# Nanobody substitutions at the surface of a MazF family regulator

The surface covered by this nanobody, on a bacterial MazF family transcriptional regulator, is made of strands and their adjoining loops. It combines a run of basic side chains, a polar stretch and a patch of hydrophobic residues. All structures and binding outcomes described here come from computation, not from measurement.

Target sequence: MGTPAAGSVVLVPFPFSDLSQSKRRPAVVLAEAGRGDWILCQITSKAYADSRAVLLTDDDFECGSLRIESHARPAKLFTAHEGLFISEPGVLTAASLKRIRDTVVTVIQGKP

Starting nanobody sequence: QVQLQESGGGLVQAGGSLRLSCATSTHLSSLYAVAWFRQAPGKEREFVAVLDIDEDSTDYANSVKNRFTISRDNAKNTVYLQMNSLKPEDTAVYYCAARTDYGDTKRASDYDNWGQGTQVTVSS

Here is the predicted structure of the unmutated complex.
Amino acid sequence: MGTPAAGSVVLVPFPFSDLSQSKRRPAVVLAEAGRGDWILCQITSKAYADSRAVLLTDDDFECGSLRIESHARPAKLFTAHEGLFISEPGVLTAASLKRIRDTVVTVIQGKP
Amino acid sequence: QVQLQESGGGLVQAGGSLRLSCATSTHLSSLYAVAWFRQAPGKEREFVAVLDIDEDSTDYANSVKNRFTISRDNAKNTVYLQMNSLKPEDTAVYYCAARTDYGDTKRASDYDNWGQGTQVTVSS
């Protein structure tokens, strides 16, 4: 796996409580948090009732793919150390990353 | 790695009901999805229903929508397929499948964990 950067889509152990045969789920890297820690946004296969979910298709990837329509969940943020990143299925375009980041800012500001 | 065991198949008259069970060897919470597929003689295996474990949501093939219901019992590590208003065209071997990783939940080729199948026969 290459050096992580904002826009990287990575597989992480989720919910991060067990590193053995744990679930692997995708997330988009949003920002550095320092000392190898990163702020990430969870990705799910469905948006469900989340009006803030950001649709991701193959067109949103600069390289790689998740192979299915996916949804970044701007309200589902977490921090993780890069040592937990298992692999990197792809990298989002700058435009798609910006769209997710802008939505995260809206969520944090308490806007609908 | 994940072992699956189906039960509940049998012979039923058209319009009748059956409930299939799929017992898993692991906690359901460790899975990404559990799905039912079916195969009639001479046909390809087709998607029937899926339970997305992470999001606790369901989806169905159009041919069974509003007649079949997928559900689960976490305490028993078991997924169910309630089949109502059965038709002769529902006759098939029904297979339970499970996967642990993120991905497409409706394609049989994407599932690595399968049960041995249970026969459902709907007489006219």

Residues are numbered sequentially along each chain, not by an antibody scheme. Every substitution is in the nanobody, and each mutant is made from and compared with the best design so far.

## CDR3 beside the basic strand

The D101Y mutant is expected to bind about as well as the starting design. In CDR3, D101 only grazes target R24 and R25, and the tyrosine finds no lasting partner. Nanobody Y32 moves from target R25 to K23 and gains a hydrogen bond to the R24 backbone. Nanobody Y102 gains one to the backbone of target S45, while T100 loses its backbone bond to target R25. These changes may cancel out, and the substitution is not kept.

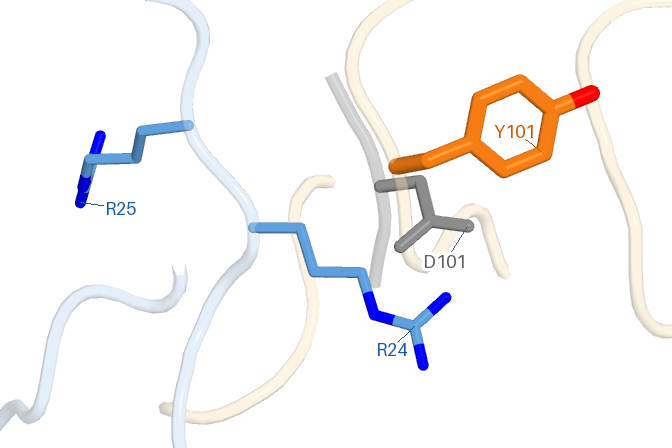
D101Y near target R24 and R25, with the old side chain in gray, the new one in orange and target residues in blue. In every panel, a dashed line is a polar contact in that particular model; the text goes by what most predictions agree on, which may be fewer bonds.

Combining T100Q with D101E also leaves expected binding essentially unchanged. The original T100 bonds to target R25 through its backbone, which glutamine could also do, and glutamate preserves the charge at 101. The mutant cannot be placed reliably, however, so these explanations remain tentative. The starting design stays in place.

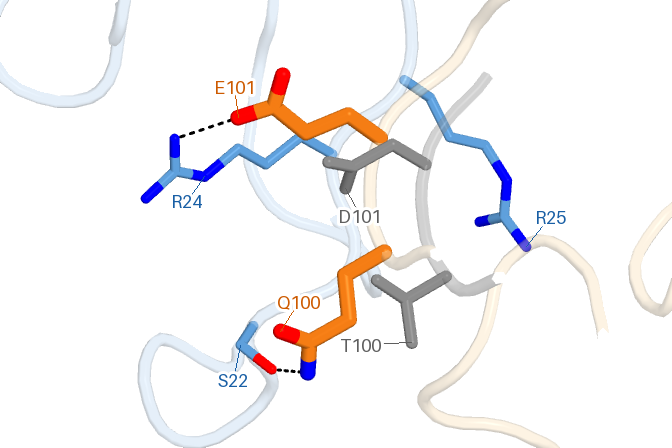
T100Q and D101E with target S22, R24 and R25.

## CDR1 and CDR2 along the polar and basic stretches

The mutant carrying Y32K, S57L and T58K is expected to be a stronger binder. In CDR1, lysine keeps the hydrogen bond that Y32 makes to target S45 but gives up the ring's contact with R25. In CDR2, S57 hydrogen-bonds to target K46 and lies against Y48, whereas leucine rests against K46, plausibly along the hydrocarbon part of that side chain. Neither residue at 58 engages the target consistently, and nanobody D104 loses its contact with target I68. This comparison cannot apportion the gain, and all three substitutions are carried forward in the new best design so far.

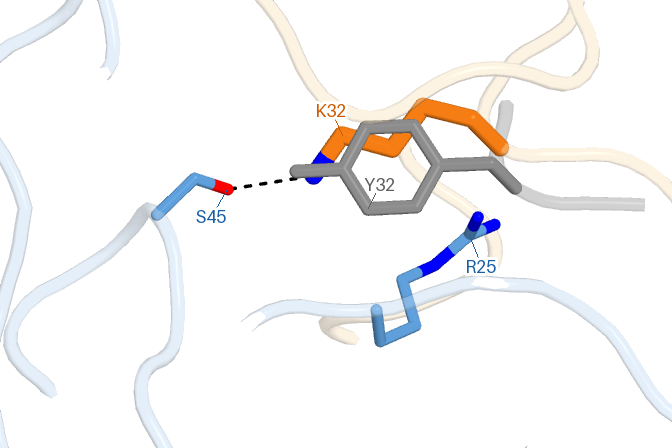
Y32K with target R25 and S45.

D52W is expected to give a much weaker binder. D52, in CDR2, makes only glancing contact with target S45, and the tryptophan mutant has no dependable modelled orientation. A large ring may not fit here, or the aspartate may help to shape the loop. The substitution is dropped.

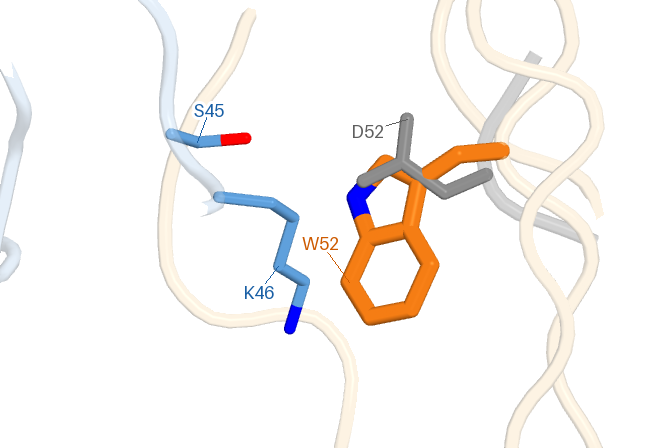
D52W laid onto the earlier design's pose, with target S45 and K46.

A much weaker binder is also expected from D52N, Y102F and A108P together, and the set is discarded. Y102, in CDR3, lies against target R25, P26, T44, S45, L66 and I68, and hydrogen-bonds to S70 and the T44 backbone. Phenylalanine lacks its hydroxyl, asparagine removes the charge at 52, and proline constrains CDR3 at a position with no persistent target contact. The resulting complex is uncertain, and any of these changes could contribute.

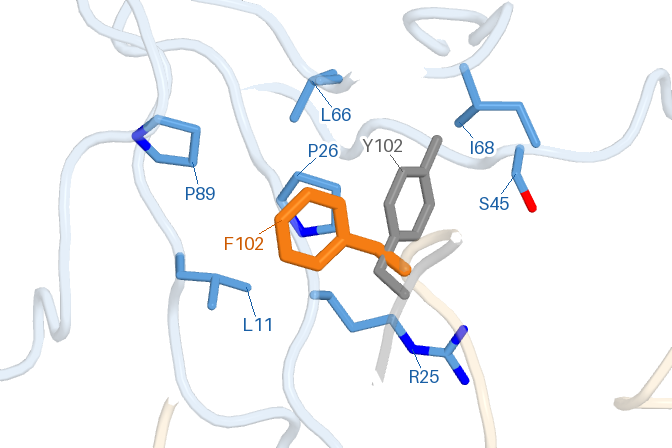
Y102F with surrounding target residues, including R25, P26, S45, L66 and I68.

With D54S alone, the nanobody is expected to be a far weaker binder. D54, in CDR2, forms salt bridges with target K23 and R25 and also rests against R25. Serine is polar but short and neutral, so it cannot supply that charge pairing. The mutant is not placed with confidence, and aspartate is retained.

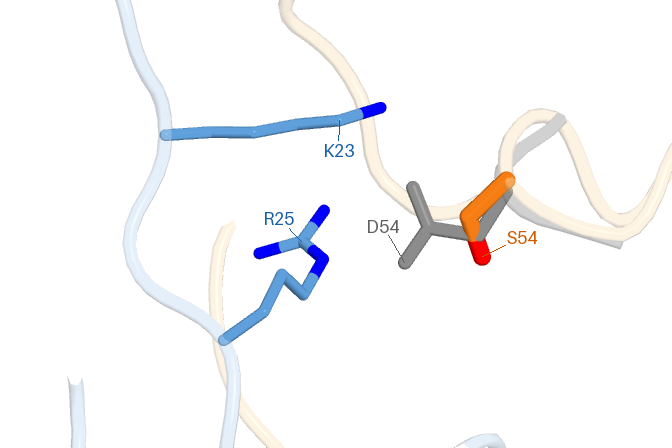
D54S laid onto the earlier design's pose, with target K23 and R25.

D54Y is likewise expected to be a much weaker binder, again without a well-defined complex. An aromatic ring can lie against lysine or arginine, but here it evidently does not replace the salt bridges to target K23 and R25. Since a small and a large neutral residue fare alike, the negative charge is probably what matters. D54 stays.

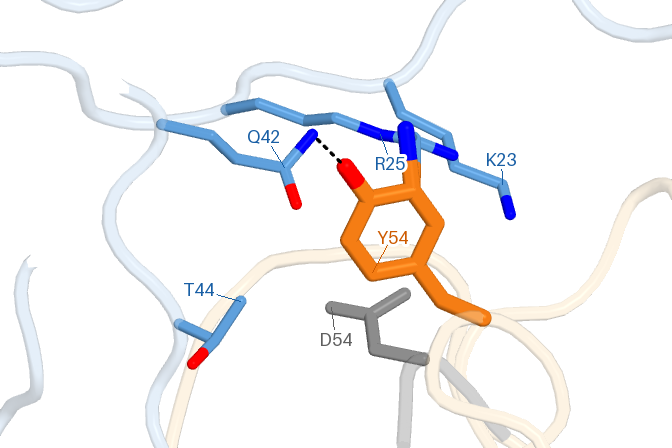
D54Y with target K23, R25, Q42 and T44.

## CDR3 at the hydrophobic patch

Pairing T100D with Y102K is expected to produce a far weaker binder. Lysine replaces the ring with a flexible, positive chain between the target's hydrophobic P26, L66 and I68 and its positive R25, probably a poor match for both. Aspartate adds a charge where T100 bonds to target R25 through its backbone. The mutant's contacts are unresolved, the two effects cannot be separated, and neither substitution is kept.

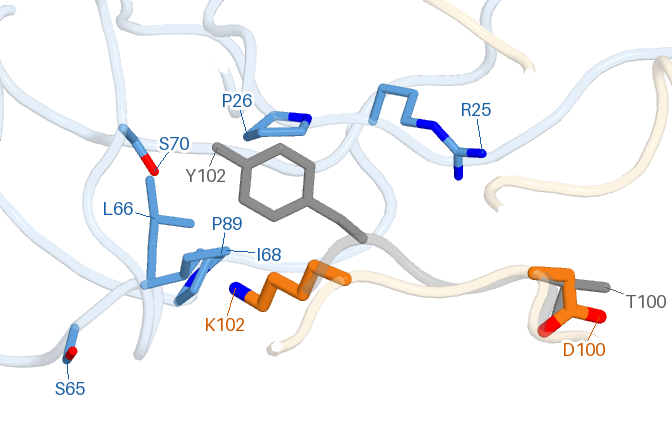
Y102K and T100D laid onto the earlier design's pose, with target residues including R25, P26, L66, I68 and S70.

The S30I and Y102E mutant is expected to be a much weaker binder as well. S30, in CDR1, touches target F16 in the best design so far, but no reliable arrangement shows where either new side chain goes. Glutamate at 102 might complement target R25, yet it would bring a charge into a partly hydrophobic site and remove the ring's broad contact. The pair is set aside.

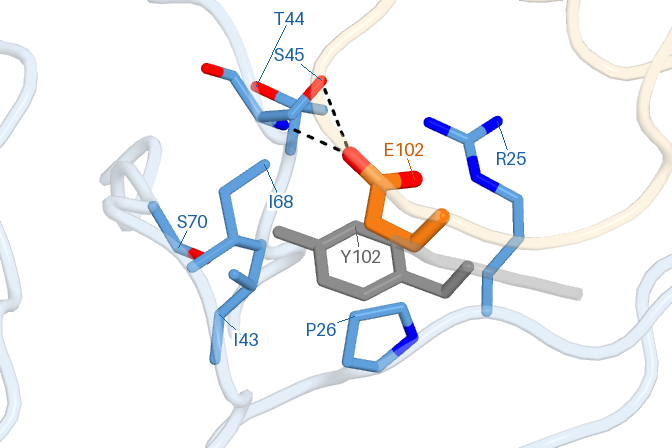
Y102E with target residues including R25, P26, T44, I68 and S70.

G103A is expected to make a weaker binder and is not adopted. G103 follows Y102 in CDR3 and just brushes target I68, and the alanine mutant's position on the target is uncertain. The contacts do not explain the loss. Glycine may permit a backbone turn or a close approach that even a methyl group hinders.

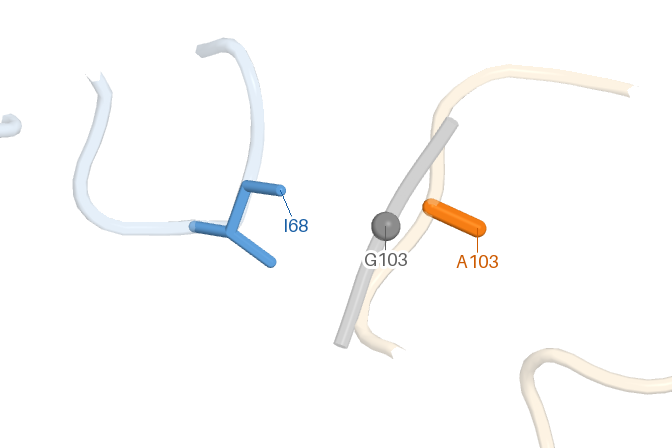
G103A beside target I68.

Together, D54W, T100D and Y102L are expected to yield a far weaker binder. Tryptophan removes the charge that pairs with target K23 and R25, while aspartate adds one at 100. Leucine keeps position 102 hydrophobic but lacks tyrosine's flat ring and hydroxyl. No trustworthy complex emerges, and because losing D54 is costly by itself, the result says little about the other two substitutions. None is retained.

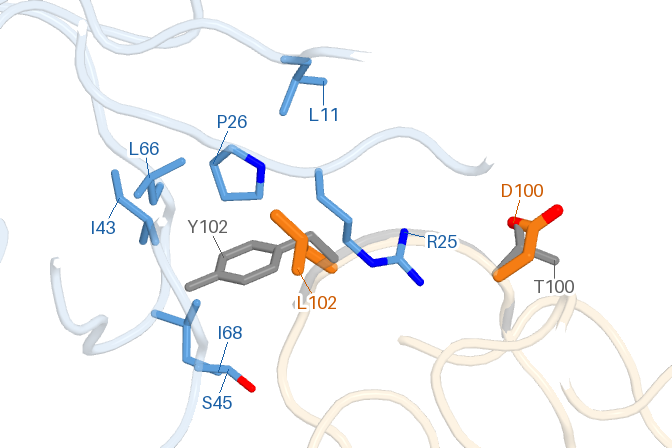
Y102L and T100D laid onto the earlier design's pose, with target residues including R25, P26, L66 and I68.

## CDR1 along the target strands

The S29Y mutant is expected to be a stronger binder and becomes the best design so far. Serine and tyrosine at this CDR1 position both hydrogen-bond to target K23 through the backbone, so the contacts do not account for the gain. The larger side chain may cover more surface or steady the loop.

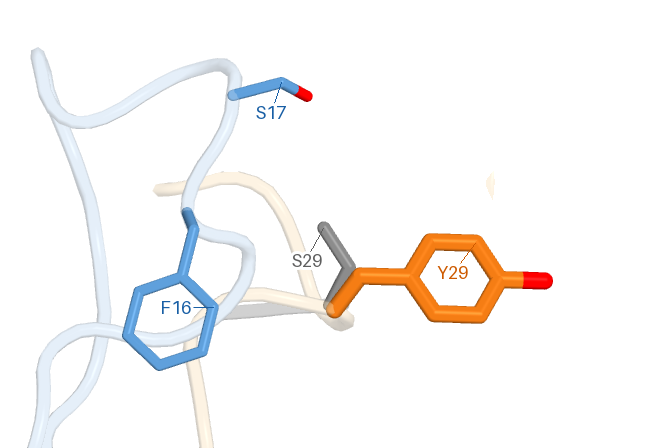
S29Y with target F16 and S17.

K32Y, which restores the starting residue, is expected to give a much weaker binder. Tyrosine keeps the hydrogen bond to target S45 and regains contact with R25. Nanobody E55, however, loses its hydrogen bonds to the side chain and backbone of target S45, along with its contact with K46. The ring may therefore disturb the seating of CDR2 in a way that lysine does not. K32 is kept, and this reversal suggests that it contributed to the gain of the earlier Y32K, S57L and T58K mutant.

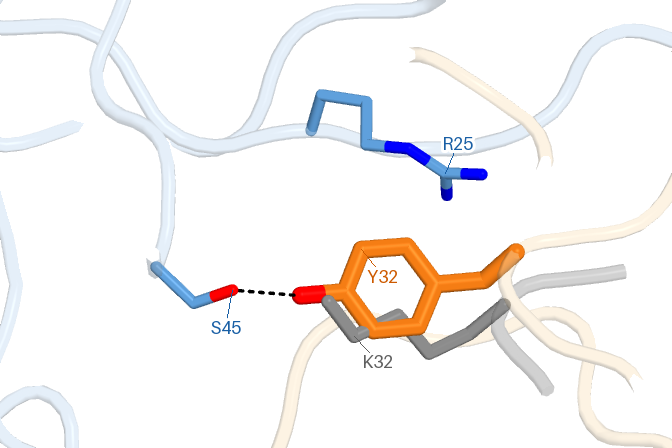
K32Y with target R25 and S45.

## CDR3 and the flanking loops

Combining E55K, T100V and Y102F is expected to leave a far weaker binder. E55, in CDR2, hydrogen-bonds to target S45 and lies against S45, K46 and Y48, so lysine would reverse the charge next to a target lysine. The other two substitutions each remove a hydroxyl from CDR3, where Y102 now bonds to target S70 and the backbones of T44 and S45. The mutant's binding mode is unclear, no single cause can be assigned, and the set is dropped.

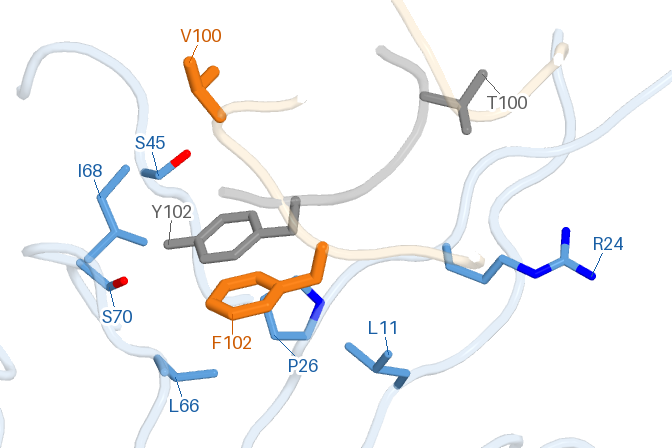
Y102F and T100V with target residues including R24, P26, S45, L66, I68 and S70.

The T100L and Y102F mutant is expected to be a weaker binder. Leucine preserves the backbone bond to target R25, and phenylalanine touches the same target residues as tyrosine, but the hydrogen bonds to target T44, S45 and S70 disappear. A new bond from nanobody E55 to the backbone of target K46 does not make up the difference. The missing hydroxyl is the likeliest cause, although an effect of leucine cannot be excluded. Neither substitution is carried forward.

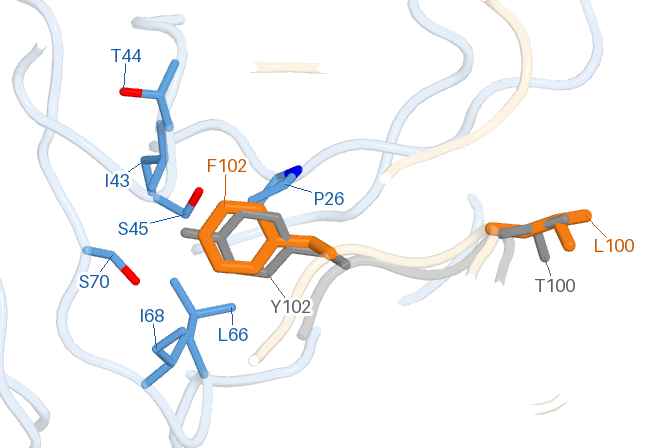
Y102F and T100L with target residues including P26, T44, S45, I68 and S70.

With S30I and D104P, the nanobody is expected to be a much stronger binder. S30 now only skims target K23, whereas isoleucine settles against Q21 and S22. In CDR3, D104 has marginal contact with target I68, while proline lies against both R67 and I68, offering a nonpolar ring that may also stiffen the loop. Nanobody H27 gains a backbone hydrogen bond to target Q21, and Y29 exchanges its backbone bond to target K23 for close contact with P15 and K23. Both substitutions are kept, though their shares of the gain are unknown. The presence of S30I here suggests that Y102E caused the loss in their earlier pairing, albeit in a different background.

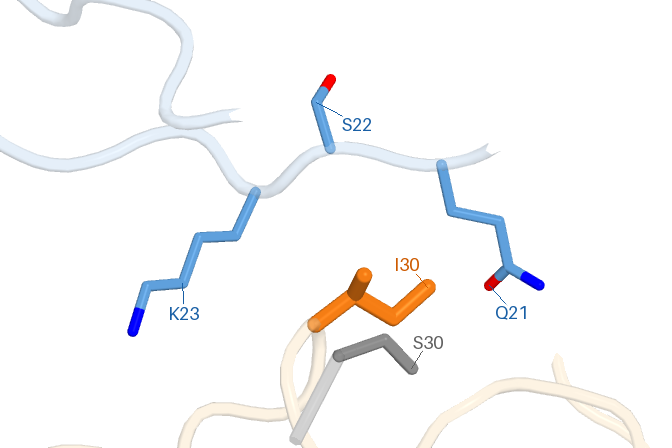
S30I with target Q21, S22 and K23.

## The complete interface

The best design overall carries S29Y, S30I, Y32K, S57L, T58K and D104P. It is expected to be a much stronger binder than the starting nanobody, and its interface is predicted with confidence.

Final nanobody sequence: QVQLQESGGGLVQAGGSLRLSCATSTHLYILKAVAWFRQAPGKEREFVAVLDIDEDLKDYANSVKNRFTISRDNAKNTVYLQMNSLKPEDTAVYYCAARTDYGPTKRASDYDNWGQGTQVTVSS

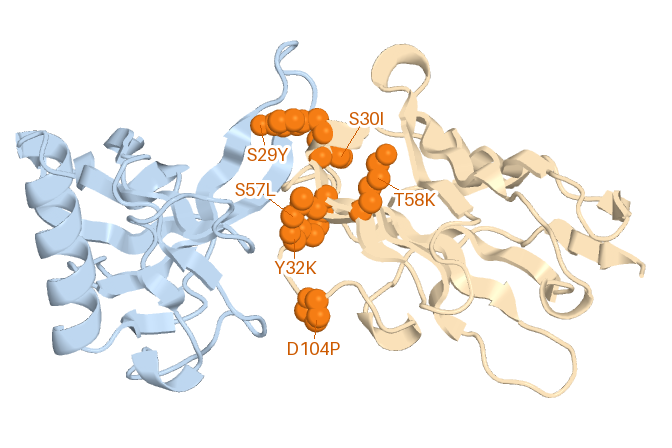
The final complex, with the target in pale blue, the nanobody in pale orange and side chains that differ from the start as orange spheres.

The predictions favor an acidic residue at nanobody position 54, facing target K23 and R25, and a tyrosine at 102, whose ring covers P26, L66 and I68 while its hydroxyl is available to the polar groups of T44, S45 and S70. Position 102 is never changed alone, but every mutant that replaces it is expected to be a weaker binder. Along the target's S45, K46 and Y48, the favored arrangement has lysine at nanobody position 32 and glutamate at 55 supplying hydrogen bonds, with leucine at 57 providing nonpolar contact.

At the edges, the predictions favor larger or more hydrophobic side chains. Nanobody Y29 lies against target P15, F16 and K23 and bonds to the backbones of F14 and P15, while I30 meets target Q21 and S22 and P104 meets target R67 and I68. Positions 100 and 101 appear more tolerant, although T100 bonds to target R25 through its backbone and D101 pairs with target R24 in the final complex.

The changes to avoid, according to these predictions, are neutralizing D54, putting a charge at 102 or removing its hydroxyl, and restoring tyrosine at 32. Added bulk at 52 or 103 is also disfavored, even though the original residues there scarcely reach the target.